# Reshaping a minibinder for a Bermanella universal stress protein

A histidine stands out at this binding site, a polar ring on a strand amid largely greasy side chains. It belongs to the target, a universal stress protein family protein from Bermanella, possibly just one domain of it.

Target: MINRILFATDLGIYNPYLMSQLSVLAHSTGARVDLVHAIEPMGVFAESILSIYMTPDDQKHLRNSGMPQVMEHIRQQVLDSLKVEIDEMPNKFTISDVIVEIGPPSDIIIKHARQCRSDLIVIGSHSGQGDGEAMIGSVAGKVLRKASVPVYFLPTACLREGL

Starting 70-residue binder: SLKFLFLYNFAMKLDLVEKHGLDIEEEFDEFFEEYEDYIDNNPELSEEEKEEMRELIEEMRELVKEIKEQ

Folding the sequences together gives this model.
């Protein structure tokens, strides 16, 4: 019996569709869902580009506070954006927790699946056809090797054909 | 907001390109095309929101060109 689902979102352009597909599964099982997004640590250059588009007050605060707080501010903005996306969903389902954490994605996904006692891990597949090195994606592969519960992939290839 | 999530994904892509020595032009051509298709075909966006996103995408295309020129 599936009662608790952990959904690992990549926050890509297919996320609204993937959450719509997840809602069908959640309603049919009566399960509640925990959402997790892992932010891989960025290098200084990528952090700097993203920080340029923060508000002027945020930019001044970050300069005065130093680099260690840049990633925490980004983490909070990602969390706020995800919560807005959830609130705007047309087909709502029971969401128990929304987690955004900085660190290695497979470790974060496995950690929260254990802590939440998830019965199922759900991951959207990356369909980078022709990438060669990301046919299933390295995060998904690591999760499969480490998970103690079933892992359910939501395919994205058909989404490219019919958005 | 869609603007912030776009910028977040742009920064993540830029980090991957740099970290793995990928072809910046090829990777970002695909990235921008995907977002343009998503925006153009999204019925939930107003024409004003679509235009705001197109302007932001154009700004990021120029930034990628500047990075490539270094």
């Amino acid at each position: 019996m599936i009662n608790r689902i952990l959904f690992a979102t990549d926050l890509g352009i297919y996320n609204p569709y993937l959450m719509s597909q997840l809602s069908v599964l959640a309603h049919s099982t009566g399960a509640r869902v925990d959402l997790v997004h892992a932010i891989e640590p960025m290098g200084v250059f990528a952090e700097s580009i993203l920080s340029i588009y923060m508000t002027p007050d945020d930019q001044k605060h970050l300069r005065n506070s130093g680099m260690p707080q840049v990633m925490e501010h980004i983490r909070q903005q990602v969390l706020d954006s995800l919560k807005v996306e959830i609130d705007e969903m047309p087909n709502k389902f029971t969401i128990s927790d929304v987690i955004v954490e900085i660190g290695p994605p497979s470790d974060i996904i496995i950690k929260h699946a254990r802590q939440c006692r998830s019965d199922l891990i759900v991951i959207g597949s990356h369909s980078g056809q022709g990438d060669g090195e990301a046919m299933i994606g390295s995060v998904a592969g690591k999760v499969l090797r480490k998970a103690s519960v079933p892992v359910y992939f939501l395919p994205t290839a058909c989404l490219r054909e019919g958005l | 907001s869609l603007k912030f999530l776009f910028l977040y994904n742009f920064a993540m892509k830029l980090d991957l390109v740099e970290k793995h020595g990928l072809d910046i032009e090829e990777e970002f051509d695909e990235f921008f095309e995907e977002y343009e298709d998503y925006i153009d075909n999204n019925p939930e966006l107003s024409e004003e929101e679509k235009e705001e996103m197109r302007e932001l995408i154009e700004e990021m295309r120029e930034l990628v060109k500047e990075i490539k020129e270094q």

The structures and effects described here are a model's predictions, plausible but never checked by experiment. Each candidate was built on the current lead, initially the starting binder, and compared with it.

## F to I at position 4

The binder's F4, on its first helix, packed against target Q77 and V78. Isoleucine there was predicted to destabilize the complex severely. No reliable pose emerged, leaving the cause unclear, and F4 stayed.

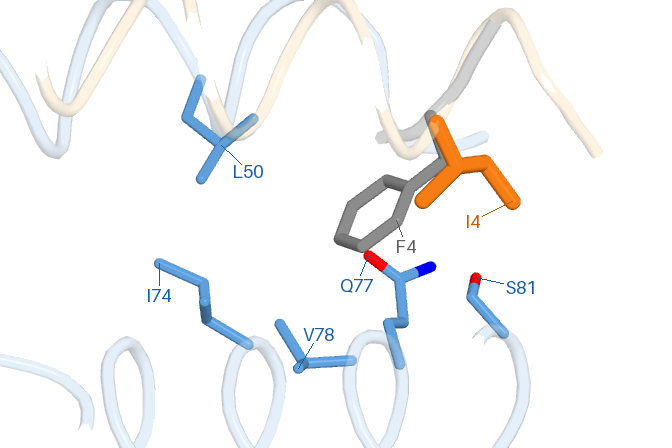
F to I at position 4, overlaid on the earlier pose near target Q77 and V78, with the old side chain gray, the new orange and target residues blue. Dashes in these pictures mark polar contacts in a single prediction; some don't hold up in repeat predictions, and the text doesn't count them.

## M to R at position 12, E to R at position 18

On the same helix, M12 lay against target E40 and M42, while E18 grazed F45. The pair was predicted to stabilize the complex and became the current lead.

R12 kept the M42 contact and hydrogen-bonded to the target's D10 backbone, and R18 packed on F45, though binder L14 and D15 lost some packing. Arginine's long stem and polar tip may suit these mixed surfaces, but neither replacement earned separate credit.

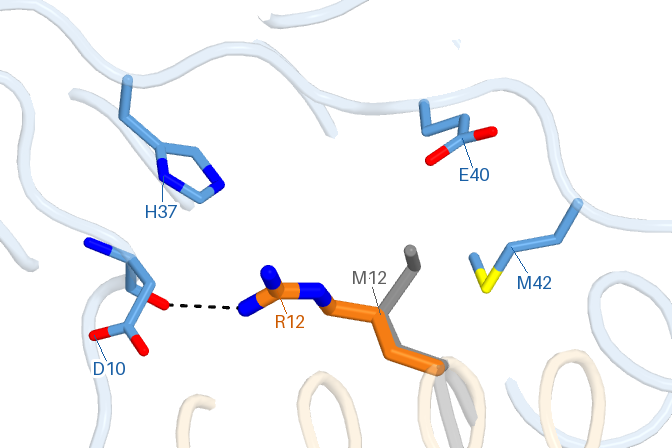
M to R at position 12, near target D10, E40 and M42.

## N to F at position 9, L to F at position 63

Binder N9 hydrogen-bonded to the target's L11 backbone, and L63, on the third helix, touched target I49 and Y53. Predicted stability fell sharply, and the pair was dropped.

F9 packed on L11 and G12 but could not make the hydrogen bond, while F63 lost Y53. Either loss could have been responsible.

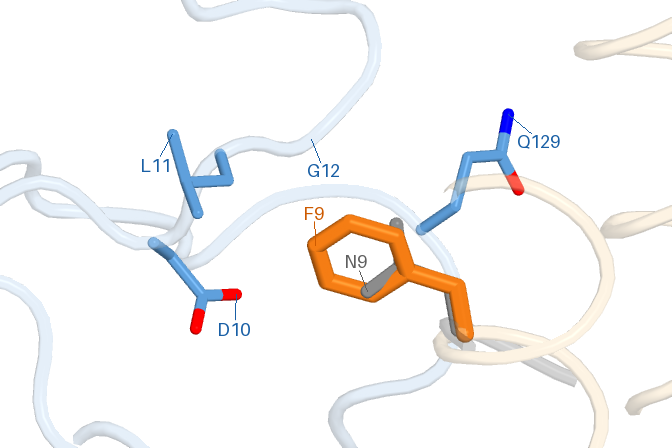
N to F at position 9, near target L11 and G12.

## L to I at position 7, Y to W at position 38

The binder's L7 rested on target Y53, and its second-helix Y38 on target I13. The replacements left predicted stability about the same and were not kept. Both contacts survived and I7 added L50, suggesting that similar hydrophobic shapes served equally well.

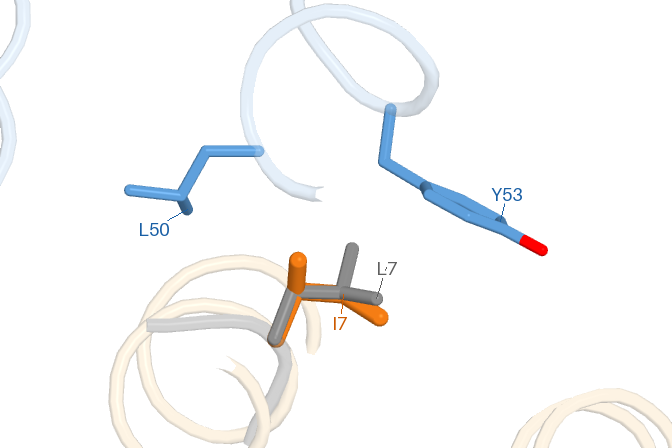
L to I at position 7, near target L50 and Y53.

## L to Y at position 16

Binder L16 had no steady contact with the target. Tyrosine was predicted to make little difference, probably because it found no partner either. Binder D15 lost its hydrogen bond to the target's G43 backbone, and the current lead stood.

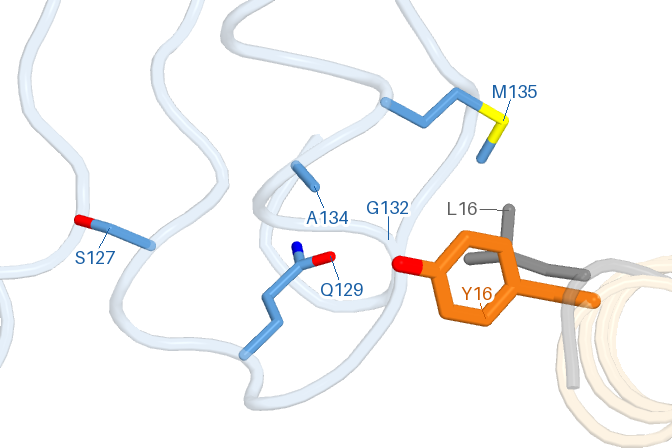
L to Y at position 16, with target Q129 and M135.

## S to W at position 1

At the binder's tip, S1 only brushed target S81. The model predicted that tryptophan would greatly destabilize the complex, so it was discarded.

Yet W1 packed on target S81, V84, E85 and E88, and hydrogen-bonded to E88. D15's bond to G43 vanished, but the previous candidate had tolerated that. The contacts did not explain this result.

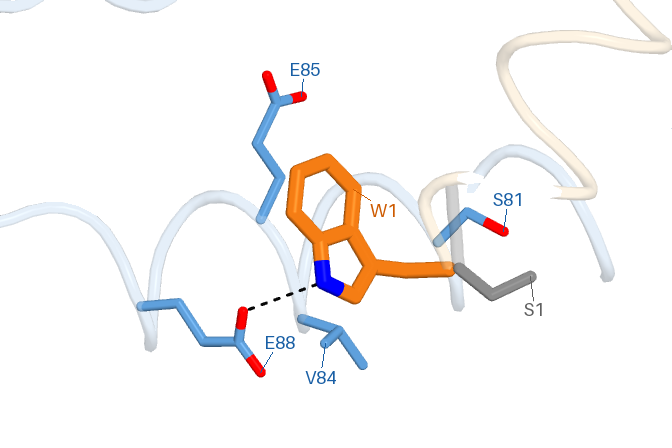
S to W at position 1, near target S81, V84, E85 and E88.

## N to Q at position 9

This candidate lengthened the binder amide that bonded to the target's L11 backbone. Predicted stability held level, and N9 remained. Q9 bonded to the backbones of both D10 and L11, so either amide apparently satisfied this loop.

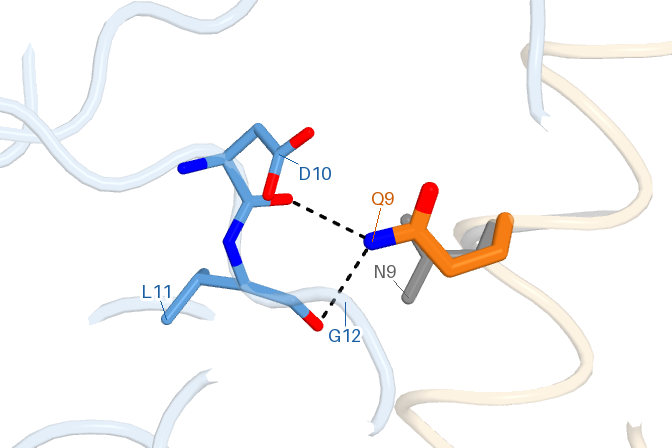
N to Q at position 9, near target D10 and L11.

## D to E at position 15

Binder D15 packed on target M42 and bonded to the G43 backbone. The longer acid had no clear predicted effect and was not adopted. E15 kept M42 but lost the bond, and binder R18 left target F45, suggesting that neither lost contact was essential.

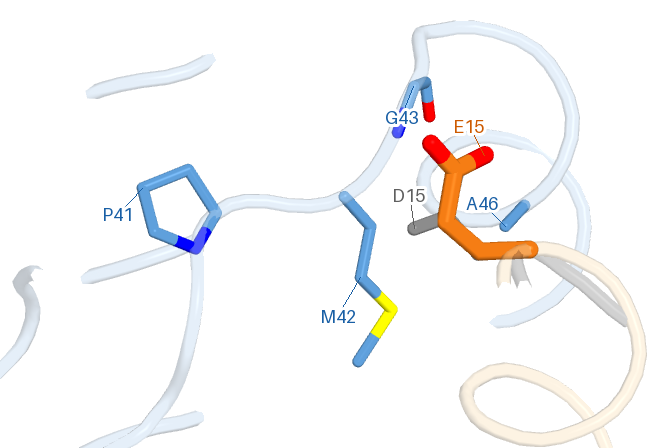
D to E at position 15, near target M42 and G43.

## K to H at position 13

The binder's K13 leaned on target Q129. With histidine, the complex was predicted to be about as stable, so lysine stayed. H13 scarcely reached Q129 and D15's bond to G43 disappeared, both apparently at little cost.

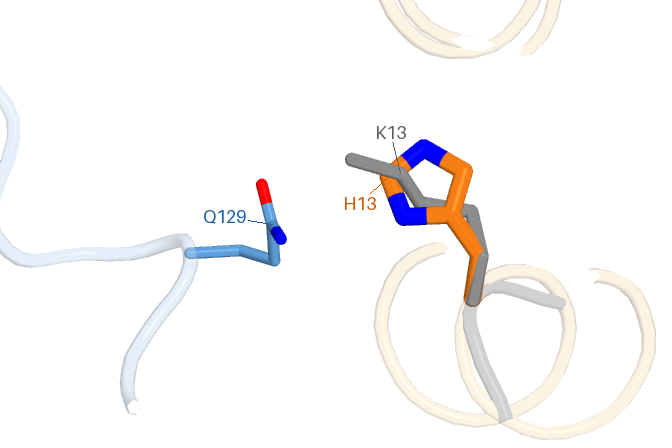
K to H at position 13, near target Q129.

## Y to E at position 8, L to Y at position 14

Binder Y8 hydrogen-bonded to the site's histidine, H37, and packed against it, I39 and V78. Binder L14 touched target F45. A large destabilization was predicted, and the pair was rejected.

The model found no convincing pose. Trading an aromatic ring for a charge among hydrophobic residues was a plausible cause, though this candidate alone could not separate the replacements.

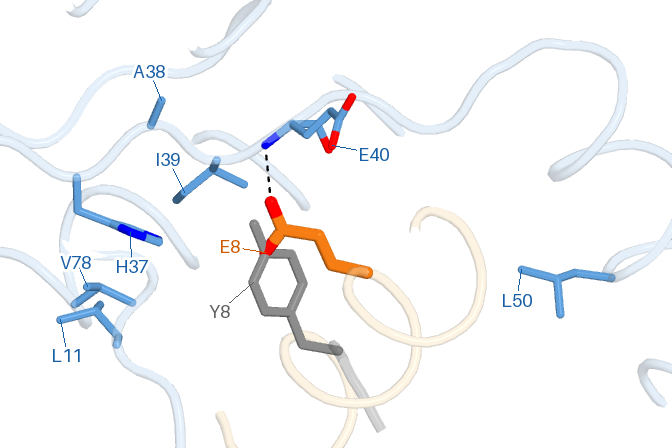
Y to E at position 8, near target H37, I39 and V78.

## L to V at position 14

Here the binder leucine against target F45 was shortened. The prediction was essentially neutral, leaving the current lead in place. V14 touched F45 and I49, and binder D15 regained target A46, so a smaller hydrophobic group seemed sufficient.

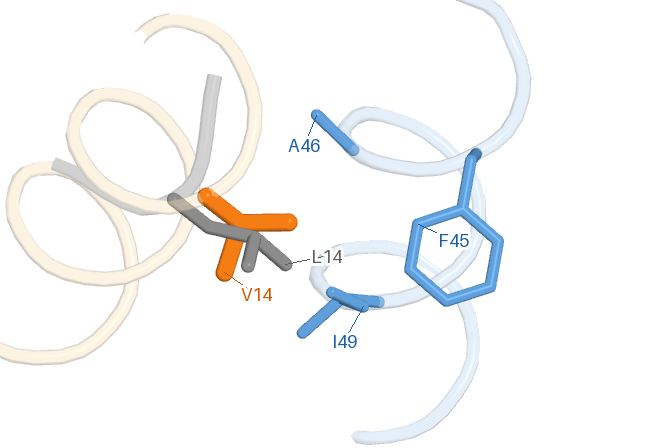
L to V at position 14, near target F45 and I49.

## K to L at position 13

Leucine took the place of the binder lysine that packed on target Q129. It was predicted to destabilize the complex and was set aside. L13 hardly touched Q129, but the same was true of the tolerated histidine. Perhaps this position preferred a polar side chain.

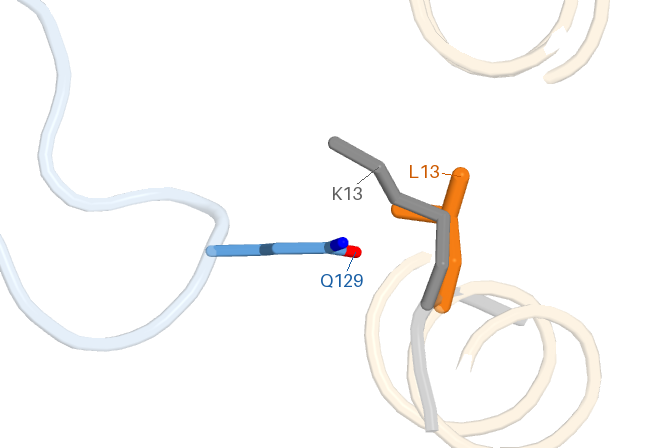
K to L at position 13, near target Q129.

## L to Y at position 14

Binder L14, in contact with target F45, now became tyrosine on its own. Predicted stability barely moved, and leucine was retained.

Y14 still packed on F45, while binder R18 lost it. Binder Y8 gained target L50, and binder L56 gained Y53. This tolerance pointed to the replacement at position 8 as the likely problem in the earlier pair.

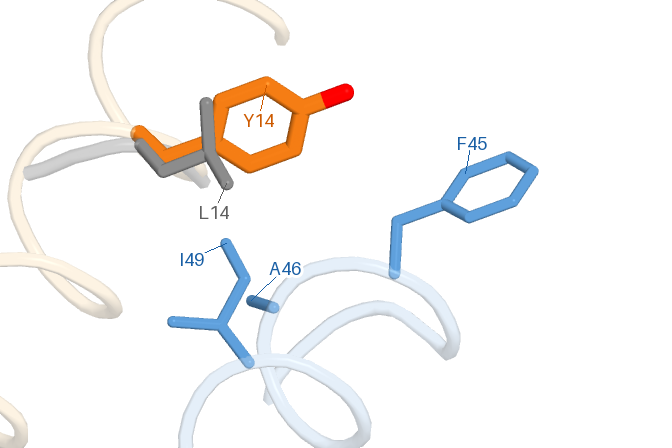
L to Y at position 14, near target F45, A46 and I49.

## L to M at position 7, Y to W at position 8

Binder L7 sat on target Y53, and Y8 engaged H37, I39 and V78. Together the replacements were predicted to destabilize the complex heavily, and neither was kept.

No trustworthy pose formed. Tryptophan is bulkier than tyrosine and lacks its hydroxyl, so it may have fitted poorly beside H37, although methionine could not be cleared.

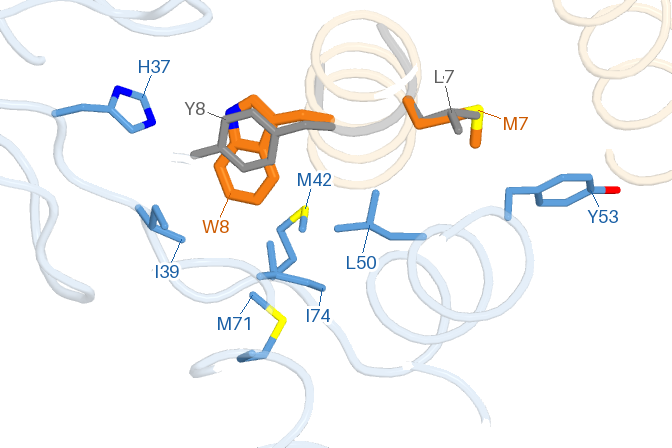
L to M at position 7 and Y to W at position 8, near target H37, I39 and Y53.

## R to Q at position 18, E to D at position 34

Binder R18 packed on target F45, while second-helix E34 skimmed I13 and Y14. The complex was predicted to be neither more nor less stable, and the current lead stood. Q18 retained F45, hinting that the charge was dispensable, and D34 only grazed target I13 and R160.

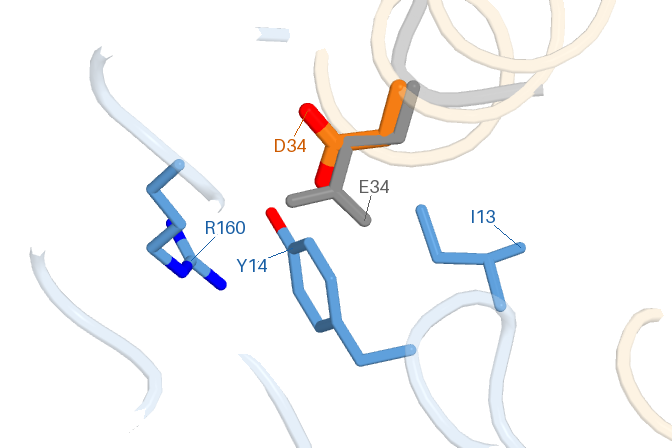
E to D at position 34, near target I13, Y14 and R160.

## D to S at position 15

The binder's D15 still touched target M42 and bonded to the G43 backbone. Serine was predicted to stabilize the complex, making this candidate the current lead.

S15 packed on M42 and bonded to its backbone, and binder L14 gained target A46. A small, uncharged hydroxyl may have nestled against this loop more easily than either acid.

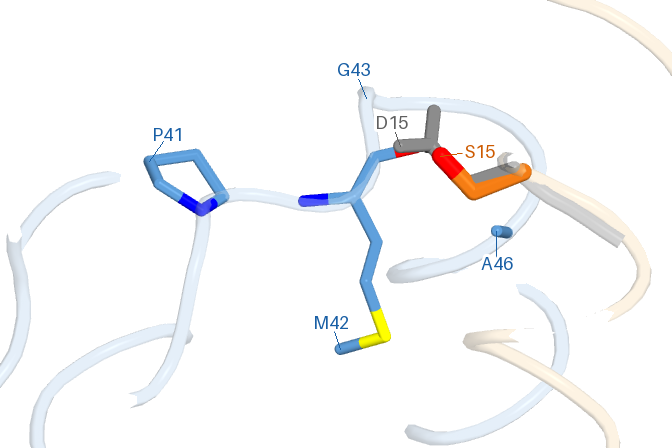
D to S at position 15, near target M42 and G43.

## F to V at position 4

Binder F4 packed on target Q77 and V78. Valine was predicted to stabilize the complex and was carried forward.

V4 touched target M54, Q77 and S81, perhaps because its compact shape seated the helix better. The contacts did not explain why the similar isoleucine fared so badly, though it was tried on an earlier lead.

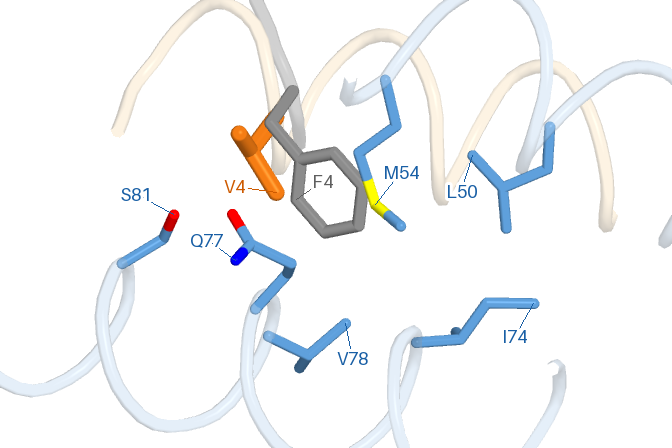
F to V at position 4, near target M54, Q77 and S81.

## What the predictions favor

The best design carried V4, R12, S15 and R18, and was predicted to form a far more stable complex than the starting binder.

Final binder: SLKVLFLYNFARKLSLVRKHGLDIEEEFDEFFEEYEDYIDNNPELSEEEKEEMRELIEEMRELVKEIKEQ

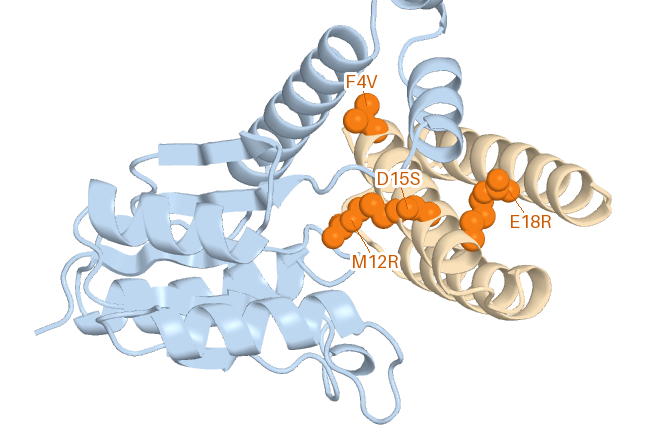
The final complex, with the target pale blue, the binder pale orange and changed side chains as orange spheres.

The predictions favored a first helix anchored by tyrosine at position 8, bonded to target H37 and packed among I39, M42 and V78. Around it they favored valine at 4, and hydrophobic side chains at 7 against Y53 and at 14, where size mattered little, against F45. The target's exposed backbone suited polar partners: an amide at 9 for L11, arginine at 12 for D10 and serine at 15 for M42.

The other helices completed the modelled interface, with binder Y35 and Y38 on target I13, D37 forming a salt bridge with R160, and M60, L63 and I67 covering the patch of Y53, I49 and F45.

The predictions argued against tryptophan at 1, leucine at 13, isoleucine at 4 in the starting binder, and paired phenylalanines at 9 and 63. Replacing Y8 also looked risky, although it was only ever changed alongside another residue.